Q: The target is the transcription antitermination protein NusB from Mycoplasma.

Target sequence: MDSIDKIKKTVNFSYDRMKQRMEYISILYQCELLEKDINIDKLFDDININENKVQTIEKLKFTLPKIKHLLKLATNDRQWEQIEPLIRAILIYGVFEMNFNEPALVINEMINITKIYSPGNAYKFVNGILDKFKR

Starting antibody Fv, with heavy (H:) and light (L:) chains each numbered sequentially: VH: QVQLVQSGSEVKKPGASVTVSCKASGYTFTDYLIHWVRQAPGQGLEWIGWITPFLGFTNYGQKFEDRVSMTRETSISTAYMELRSLRSDDTAVYYCLTTSLFDPSSDEYWGQGTLVTVSS VL: DIQMTQSPSTLSASVGDRVTITCRASQTIDTYLAWYQQKPGKAPNILIYKASSLANGVPARFSGGGSGTEFTLTISGLQPDDFATYYCQQDYGTTYTFGQGTKVEIK

Structure prediction before any mutation:
Amino acid sequence: MDSIDKIKKTVNFSYDRMKQRMEYISILYQCELLEKDINIDKLFDDININENKVQTIEKLKFTLPKIKHLLKLATNDRQWEQIEPLIRAILIYGVFEMNFNEPALVINEMINITKIYSPGNAYKFVNGILDKFKR
Amino acid sequence: QVQLVQSGSEVKKPGASVTVSCKASGYTFTDYLIHWVRQAPGQGLEWIGWITPFLGFTNYGQKFEDRVSMTRETSISTAYMELRSLRSDDTAVYYCLTTSLFDPSSDEYWGQGTLVTVSS
Amino acid sequence: DIQMTQSPSTLSASVGDRVTITCRASQTIDTYLAWYQQKPGKAPNILIYKASSLANGVPARFSGGGSGTEFTLTISGLQPDDFATYYCQQDYGTTYTFGQGTKVEIK
């Protein structure tokens, strides 16, 4: 049973990390879909909010315009506004997280998220764009 | 200790170009934005643009985008700003400075400034 | 571009005075505002970042306040070293915009 328990722990840890990433991506998705900025004050309405999440979202809000500028330059073959809002959110978050975690790990996680929520070949586009931001 | 050291002063004629260099030390050159800002004699500060050293991507002030080029040489931790088609009102002290991409912070560092004089 | 307007342009004061400099933004910039001090012949030095956070090594007599479109720099108990020019600067979005500056002169 140790093997099954280890598998369960690994699956739960991976799910928790993916859930955390999806929380940030969902905020960005709403901003891209509705053409609005991140609202920090509304975060305190969430019973599950904690100090680390607030700090992360504050950093994301500050850097969001700069990351979007860089992504517009990196997607010069294609108008930024023509990219689906969810894919834009995944790209924004991927560029953001690569400054705090290993780029290969982040890209792989963004590809996995893209496969779950946008079937087809969108993950190849995500991979190609994010690969330009590896340090 | 972060240090930005700029090239020496320049005297130029109208219509010429100038390139100012900014050599960085004491930090990881590719982790920060590098900005260029100028100050004409007796005037306020004017932002020219920024460059991302790791990508070489730039963002220029609208006033300058037709005349300015910002580049970098990462192997020697040096940023460059070229201003073309100089005119007398480009006479100013030109500064480079670093800022964080991700946080507002007090960890901003300024170069010593480079006087560029444009006269006939 | 976001326009930053400082007032006053020049301020005469004596050692020991409390002085306040105001900065207005043409649109909301949340708290993404910095204050700089510049002395003649020197590069500017940051005093305040994020509207109210004191930079390292800056004396406690300096304080910043405000959010959105209206911001203040206050110097409580002006010292001889404080006679300088002060600039506000926004870091909202992709560009940087400075106020026109406020010169604090000895009375």
């Amino acid at each position: 049973m140790d093997s099954i328990d280890k598998i369960k722990k690994t699956v739960n840890f991976s799910y928790d990390r993916m859930k955390q990433r999806m929380e940030y991506i969902s905020i960005l998705y709403q901003c891209e879909l509705l053409e609005k900025d991140i609202n920090i004050d509304k975060l305190f309405d969430d019973i599950n909010i904690n100090e680390n999440k607030v700090q992360t979202i504050e950093k994301l809000k500050f850097t969001l315009p700069k990351i979007k500028h860089l992504l517009k330059l990196a997607t010069n073959d294609r108008q930024w506004e023509q990219i689906e809002p969810l894919i834009r959110a995944i790209l924004i978050y991927g560029v953001f997280e690569m400054n705090f975690n290993e780029p290969a790990l982040v890209i792989n996680e963004m590809i996995n998220i893209t496969k779950i929520y946008s079937p087809g070949n969108a993950y190849k586009f995500v991979n190609g764009i994010l690969d330009k931001f590896k340090r | 200790q972060v240090q930005l050291v700029q090239s020496g002063s320049e005297v130029k004629k109208p219509g010429a170009s100038v390139t100012v260099s900014c050599k960085a030390s004491g930090y990881t050159f590719t982790d920060y934005l590098i900005h260029w800002v100028r100050q004409a004699p007796g005037q306020g500060l004017e932002w020219i643009g920024w460059i991302t050293p790791f990508l070489g991507f730039t963002n220029y002030g609208q006033k300058f985008e037709d005349r300015v080029s910002m580049t970098r040489e990462t192997s020697i931790s040096t940023a460059y700003m070229e201003l073309r088609s100089l005119r007398s009102d480009d006479t100013a002290v030109y500064y480079c400075l670093t800022t964080s991409l991700f946080d507002p912070s007090s960890d901003e560092y300024w170069g010593q400034g480079t006087l560029v004089t444009v006269s006939s | 571009d976001i326009q930053m307007t400082q007032s006053p342009s020049t301020l005469s004061a004596s050692v020991g005075d409390r002085v306040t400099i105001t900065c207005r933004a043409s649109q909301t910039i949340d708290t993404y505002l910095a204050w700089y001090q510049q002395k003649p012949g020197k590069a500017p030095n940051i005093l305040i970042y994020k509207a109210s956070s004191l930079a390292n090594g800056v004396p406690a007599r300096f304080s910043g306040g405000g959010s959105g479109t209206e911001f203040t720099l206050t110097i409580s108990g002006l010292q001889p070293d404080d006679f300088a020019t002060y600039y506000c600067q926004q870091d909202y979005g992709t560009t940087y915009t400075f106020g026109q500056g406020t010169k604090v002169e000895i009375k």

A: Every structure and binding outcome here is a prediction from modelling, not a measurement.

Q: What does H:Leu101→Pro/H:Pro104→Asp/L:Tyr32→Leu do? In CDR-H3, H:Leu101 touches target Lys66 and makes a backbone hydrogen bond to Thr63. H:Pro104 and L:Tyr32 both rest on target Phe62.

A: It is predicted to weaken binding greatly, with no reliable binding pose. Moving a proline may reshape the loop, and aspartate is a poor partner for an aromatic ring, but the three effects cannot be separated.

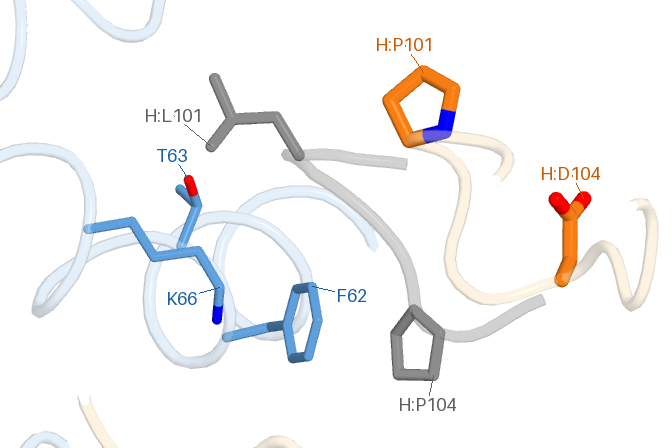
H:Leu101→Pro/H:Pro104→Asp is overlaid on the parent's pose near target Phe62, Thr63 and Lys66, with old side chains gray, new ones orange and target residues blue. Only one of the repeated predictions is pictured each time, with dashes for its possible hydrogen bonds; some don't hold up in repeat predictions, and the text doesn't count them.

Q: And H:Asn59→Asp/H:Phe102→Tyr/L:Asp30→Ala? H:Asn59 touches target His69, and H:Phe102 lies against Thr63, Phe96, Asn99 and Phe100. L:Asp30 forms a salt bridge with target Lys61, close to the like-charged Asp37.

A: The predicted effect is strongly negative, and the complex cannot be modelled with confidence. Alanine cannot form the salt bridge, and tyrosine brings a hydroxyl to a largely nonpolar patch. Either might contribute.

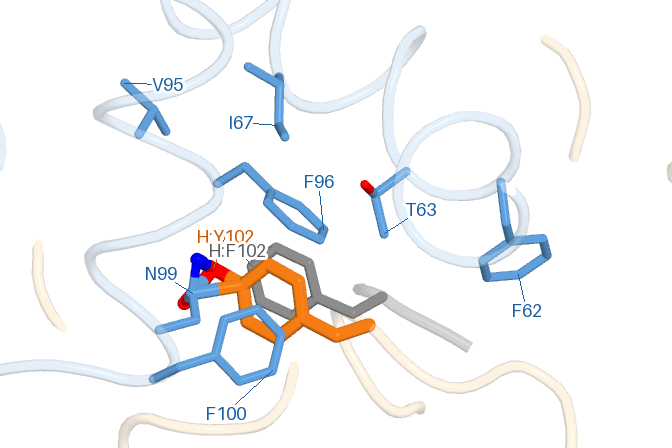
H:Phe102→Tyr is shown with target Thr63, Phe96, Asn99 and Phe100.

Q: What about H:Asp31→Tyr/H:Pro104→Phe/L:Gly93→Lys? H:Asp31 pairs with target Arg135, H:Pro104 meets Phe62, and the backbone of L:Gly93 hydrogen-bonds to Lys66.

A: Predicted binding is far weaker, with no dependable pose. Placing a lysine near target Lys66 could cause repulsion, though the removed acid or proline may matter as much.

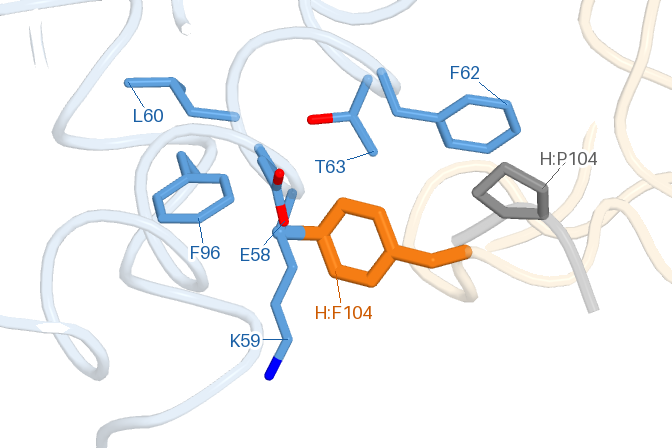
H:Pro104→Phe is shown with target Lys59, Phe62 and Thr63.

Q: How does H:Leu33→Phe/H:Asn59→His/H:Pro104→Leu fare? The original residues touch target Lys66, His69 and Phe62, respectively.

A: This variant is predicted to weaken binding sharply, and its placement is uncertain. All three replacements are larger, so crowding is plausible.

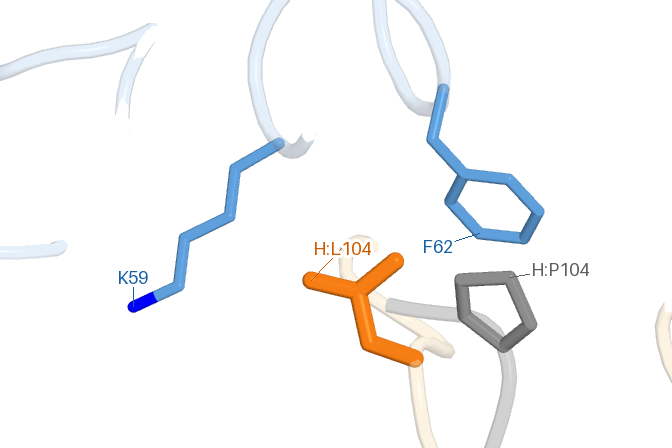
H:Pro104→Leu is shown with target Lys59 and Phe62.

Q: What happens with H:Phe102→Tyr/H:Pro104→Asn/L:Asp30→Leu? These positions meet the target's Phe96 and Phe100 patch, Phe62 and Lys61, respectively.

A: The predicted effect is heavily negative, again without a trustworthy pose. The variant makes two nonpolar contact residues more polar and removes the partner of target Lys61, which may be a poor match on both fronts.

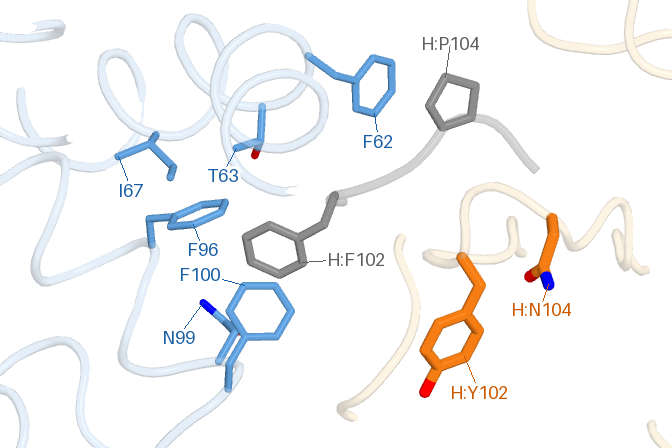
H:Phe102→Tyr/H:Pro104→Asn is overlaid on the parent's pose near target Phe62, Phe96 and Phe100.

Q: Consider H:Phe102→Gly/L:Tyr32→Glu/L:Thr94→Tyr. H:Phe102 covers that same patch, L:Tyr32 leans on target Phe62, and L:Thr94 touches Pro65 and His69.

A: Binding is predicted to weaken greatly, and no clear pose emerges. Glycine leaves no side chain to cover the patch, a likely cost, though the added charge and bulk on the light chain may share the blame.

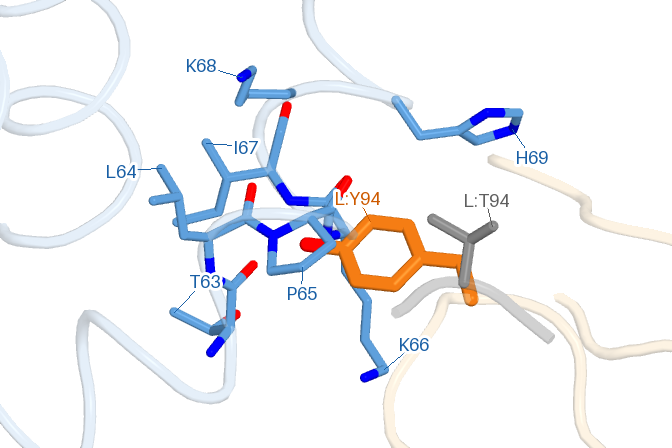
L:Thr94→Tyr is overlaid on the parent's pose near target Pro65, Lys66 and His69.

Q: What does H:Phe54→Lys do? This CDR-H2 ring lies against Arg135, at the target's C-terminus.

A: It is predicted to strengthen binding, and the variant becomes the parent sequence. The lysine hydrogen-bonds to the backbone of target Met98. H:Phe57 also gains contact with Phe133, while H:Phe102 loses Thr63. A flexible side chain with a polar tip may suit this spot because it can reach backbone oxygen, which a phenyl ring cannot hydrogen-bond to.

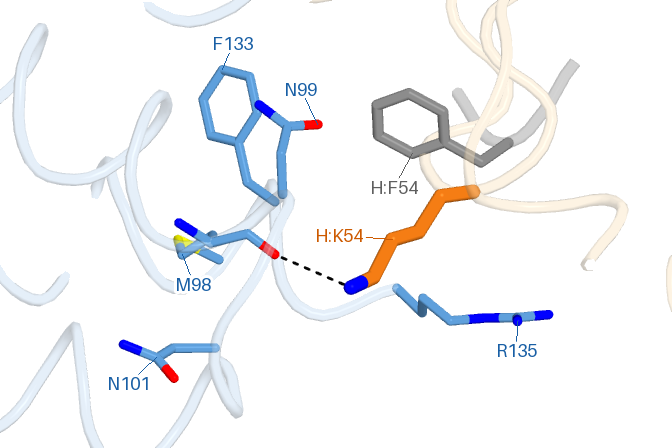
H:Phe54→Lys is shown with target Met98, Phe133 and Arg135.

Q: And H:Phe102→Lys? In the parent sequence, this ring touches target Lys59, Phe96, Asn99 and Phe100.

A: The predicted effect is strongly negative, with no credible pose. As the only change, it shows that this position is sensitive. A positive charge is probably costly between the target's aromatic rings and Lys59.

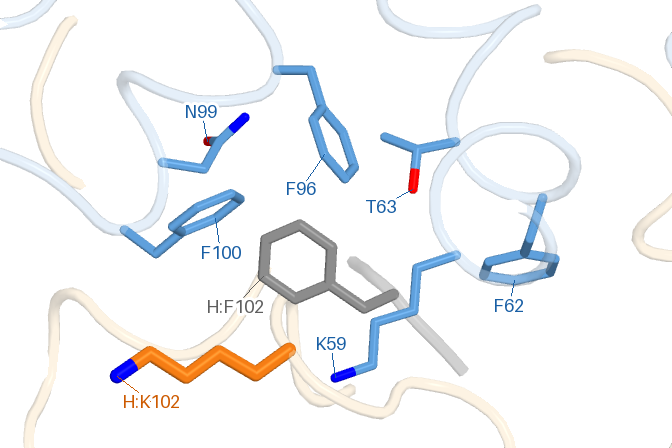
H:Phe102→Lys is overlaid on the parent's pose near target Lys59, Phe96 and Phe100.

Q: What about H:Trp50→Phe? This CDR-H2 tryptophan spans Lys66, His69 and Leu70 on a target helix.

A: It is predicted to weaken binding greatly. Phenylalanine makes no consistent target contact. The salt bridge from L:Asp91 to Lys66 and the backbone hydrogen bond from H:Leu101 to Thr63 also disappear, although L:Tyr96 now touches and hydrogen-bonds to Lys66, and H:Phe102 regains Thr63. The larger indole ring seems necessary to reach the helix and may support neighboring contacts.

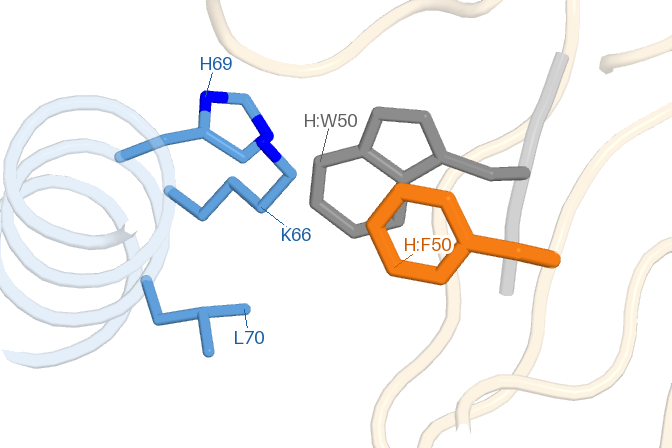
H:Trp50→Phe is shown with target Lys66, His69 and Leu70.

Q: How does H:Phe57→Tyr/H:Leu101→Phe compare? H:Phe57 rests on target Leu70 and Phe133, and H:Leu101 bonds to Thr63 through its backbone.

A: The predicted effect is positive, so both changes enter the parent sequence. H:Tyr57 keeps the same partners, while H:Phe101 trades the hydrogen bond for packing against Thr63, Lys66 and Ile67. Elsewhere, the backbone of H:Thr58 bonds to target His69, H:Phe102 touches Thr63 and L:Tyr96 touches Lys66. Broader coverage of the helix may explain the gain, but neither change is isolated.

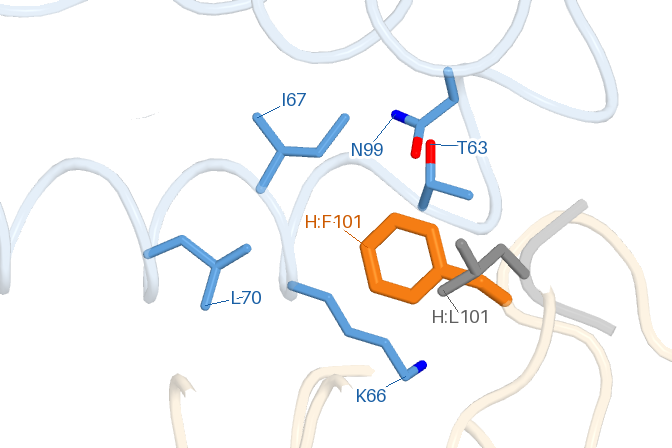
H:Leu101→Phe is shown with target Thr63, Lys66 and Ile67.

Q: What does H:Phe102→Pro do? The phenylalanine now contacts target Thr63, Phe96, Asn99 and Phe100.

A: Predicted binding drops steeply, and the model finds no convincing pose. Proline is nonpolar, but probably reaches too little of the patch and may distort the loop.

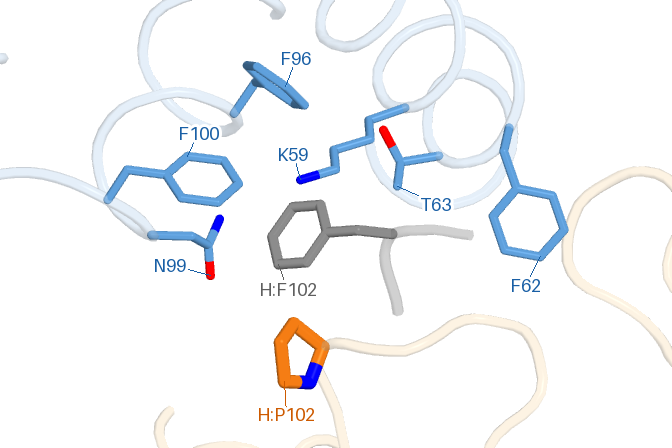
H:Phe102→Pro is overlaid on the parent's pose near target Phe96, Asn99 and Phe100.

Q: And H:Tyr57→Thr/L:Tyr32→Trp? H:Tyr57 bridges target Leu70 and Phe133, while L:Tyr32 touches Phe62.

A: The pair is predicted to weaken binding greatly. Threonine keeps Leu70 but loses Phe133, while tryptophan reaches both Lys61 and Phe62. The hydrogen bond to target His69 shifts from H:Thr58 to H:Asn59, H:Phe101 gains Asn99, and L:Asp30 no longer lies close to Asp37. Losing the aromatic bridge may outweigh those gains, though the bulky tryptophan could also be responsible.

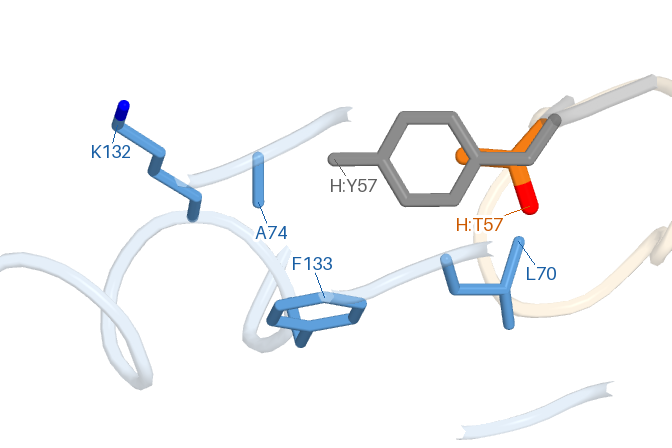
H:Tyr57→Thr is shown with target Leu70 and Phe133.

Q: What happens with H:Pro104→Ala/L:Tyr32→Gly/L:Asp91→Glu? All three original residues touch target Phe62.

A: The predicted effect is strongly negative. Alanine still meets Phe62, but neither light-chain replacement holds a target contact. H:Trp50 loses Leu70, H:Phe101 loses Ile67 and H:Thr58 loses its bond to His69, while L:Tyr96 gains a hydrogen bond to Lys66. Thinning the cluster around Phe62 may loosen the wider interface.

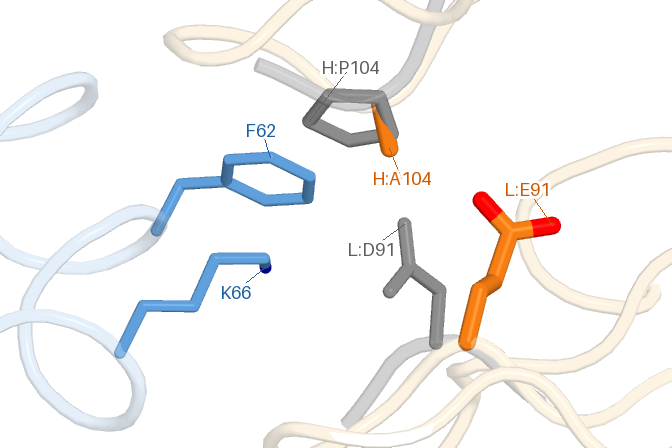
L:Asp91→Glu/H:Pro104→Ala is shown with target Phe62 and Lys66.

Q: What about H:Phe102→Leu/H:Asp103→Glu/L:Asp30→Glu? H:Phe102 touches target Thr63, Phe96, Asn99 and Phe100, and H:Asp103 only grazes Lys59 and Phe62. L:Asp30 pairs with Lys61 near Asp37.

A: This variant is predicted to strengthen binding and becomes the parent sequence. Leucine keeps only Asn99 and Phe100, while H:Glu103 settles against Lys59. L:Glu30 retains both the salt bridge and the nearby like charge. Longer acids may reach the target's lysines more comfortably, but no single change can be credited. Leucine is at least tolerated in this combination.

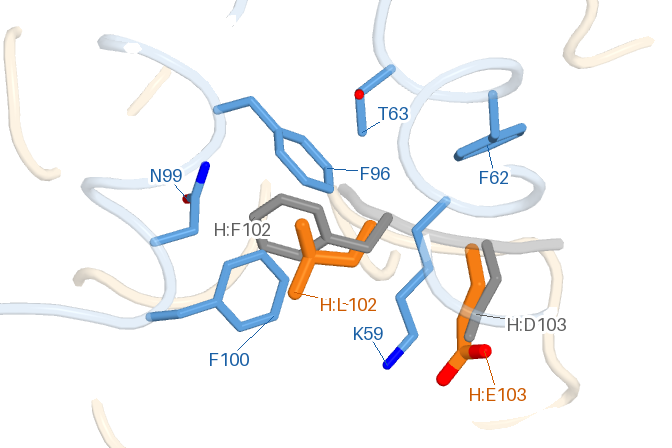
H:Phe102→Leu/H:Asp103→Glu is shown with target Lys59, Asn99 and Phe100.

Q: How does H:Tyr57→Phe/H:Leu102→Phe/L:Tyr32→Leu fare? H:Tyr57 now touches target Leu70, Leu73 and Phe133, H:Leu102 meets Asn99 and Phe100, and L:Tyr32 rests on Phe62.

A: Binding is predicted to weaken greatly. H:Phe57 lacks the Leu73 contact, H:Phe102 adds Lys59 and Phe96, and L:Leu32 still touches Phe62. H:Thr58 loses its bond to His69, and H:Lys54 shifts from resting on Arg135 to bonding with the Met98 backbone. These contacts do not readily explain so large a drop.

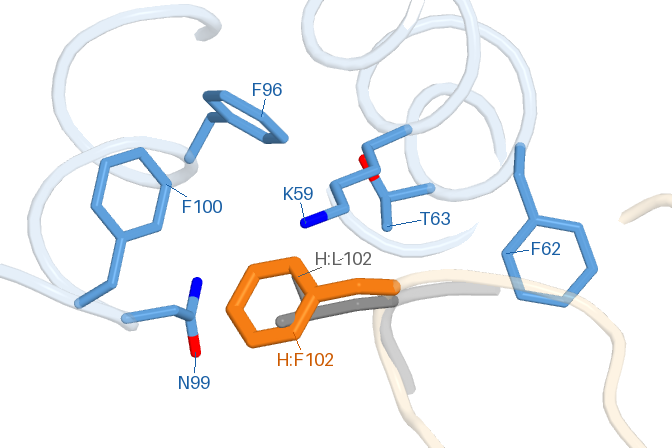
H:Leu102→Phe is shown with target Lys59, Phe96, Asn99 and Phe100.

Q: What does L:Tyr32→Asn do alone? This CDR-L1 tyrosine lies against target Phe62.

A: Predicted binding is about the same, and the parent sequence stays. Asparagine only brushes Phe62, and L:Thr94 loses His69. The ring appears dispensable here, so its removal alone may not explain the earlier losses involving this position.

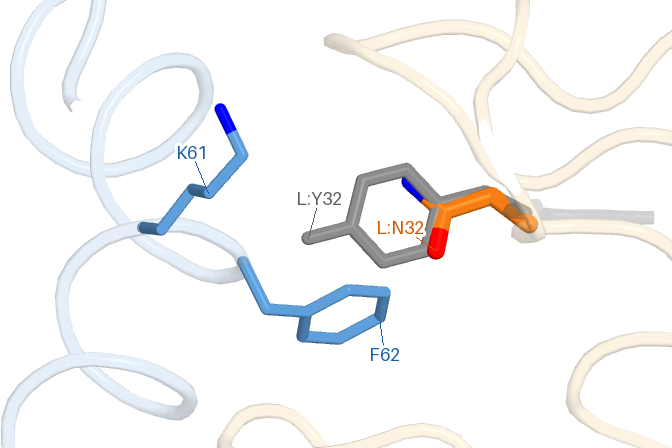
L:Tyr32→Asn is shown with target Lys61 and Phe62.

Q: And L:Tyr96→Trp? This CDR-L3 tyrosine touches target Lys66.

A: The predicted effect is roughly neutral, so the change is not kept. Tryptophan has no lasting target contact, H:Phe101 gains Leu70 and L:Thr94 loses His69. The tyrosine's contact may be minor, or these shifts may offset one another.

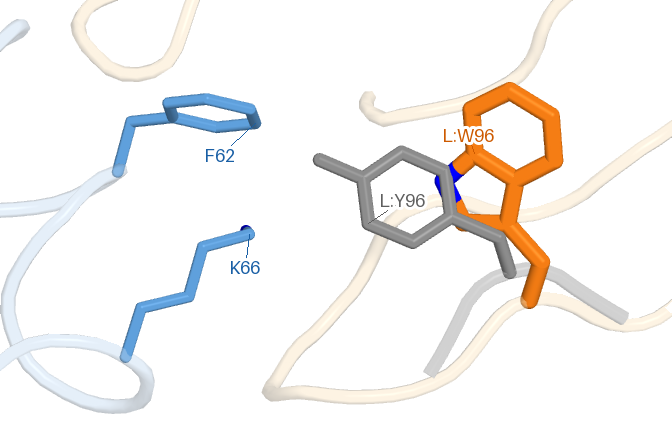
L:Tyr96→Trp is shown with target Phe62 and Lys66.

Q: Which design is best overall?

A: The one carrying H:Phe54→Lys/H:Phe57→Tyr/H:Leu101→Phe/H:Phe102→Leu/H:Asp103→Glu/L:Asp30→Glu. It is predicted to bind far more strongly than the starting antibody, with a confidently modelled interface.

Final sequence: VH: QVQLVQSGSEVKKPGASVTVSCKASGYTFTDYLIHWVRQAPGQGLEWIGWITPKLGYTNYGQKFEDRVSMTRETSISTAYMELRSLRSDDTAVYYCLTTSFLEPSSDEYWGQGTLVTVSS VL: DIQMTQSPSTLSASVGDRVTITCRASQTIETYLAWYQQKPGKAPNILIYKASSLANGVPARFSGGGSGTEFTLTISGLQPDDFATYYCQQDYGTTYTFGQGTKVEIK

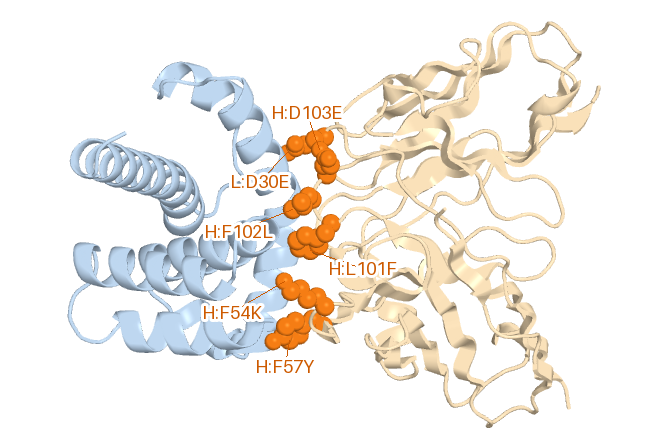
The whole final complex is shown with the target pale blue, the binder pale orange and the side chains that differ from the start as orange spheres.

Q: What does this target want from a binder?

A: The predictions favor large aromatic side chains along the target helix running from Thr63 to Leu73. H:Trp50 against His69 and Leu70 has the clearest individual support. H:Phe101 over Thr63, Lys66 and Ile67 and H:Tyr57 across Leu70, Leu73 and Phe133 are favored as a pair. The patch around target Phe100 suits a substantial nonpolar residue at H:102, either leucine or phenylalanine.

Around that core, the predictions favor lysine at H:54 near target Met98 and Arg135, and acids at H:103 and L:30 facing Lys59 and Lys61. H:Pro104 and L:Asp91 are best kept against target Phe62, although they were only ever changed alongside other residues. L:32 tolerates asparagine, and L:96 tolerates tryptophan.

The clearest things to avoid are shrinking H:Trp50 to phenylalanine and putting lysine or proline at H:102. Combinations that remove the ring at H:57, remove the acid at L:30 or strip the contacts around target Phe62 are also predicted to weaken binding greatly.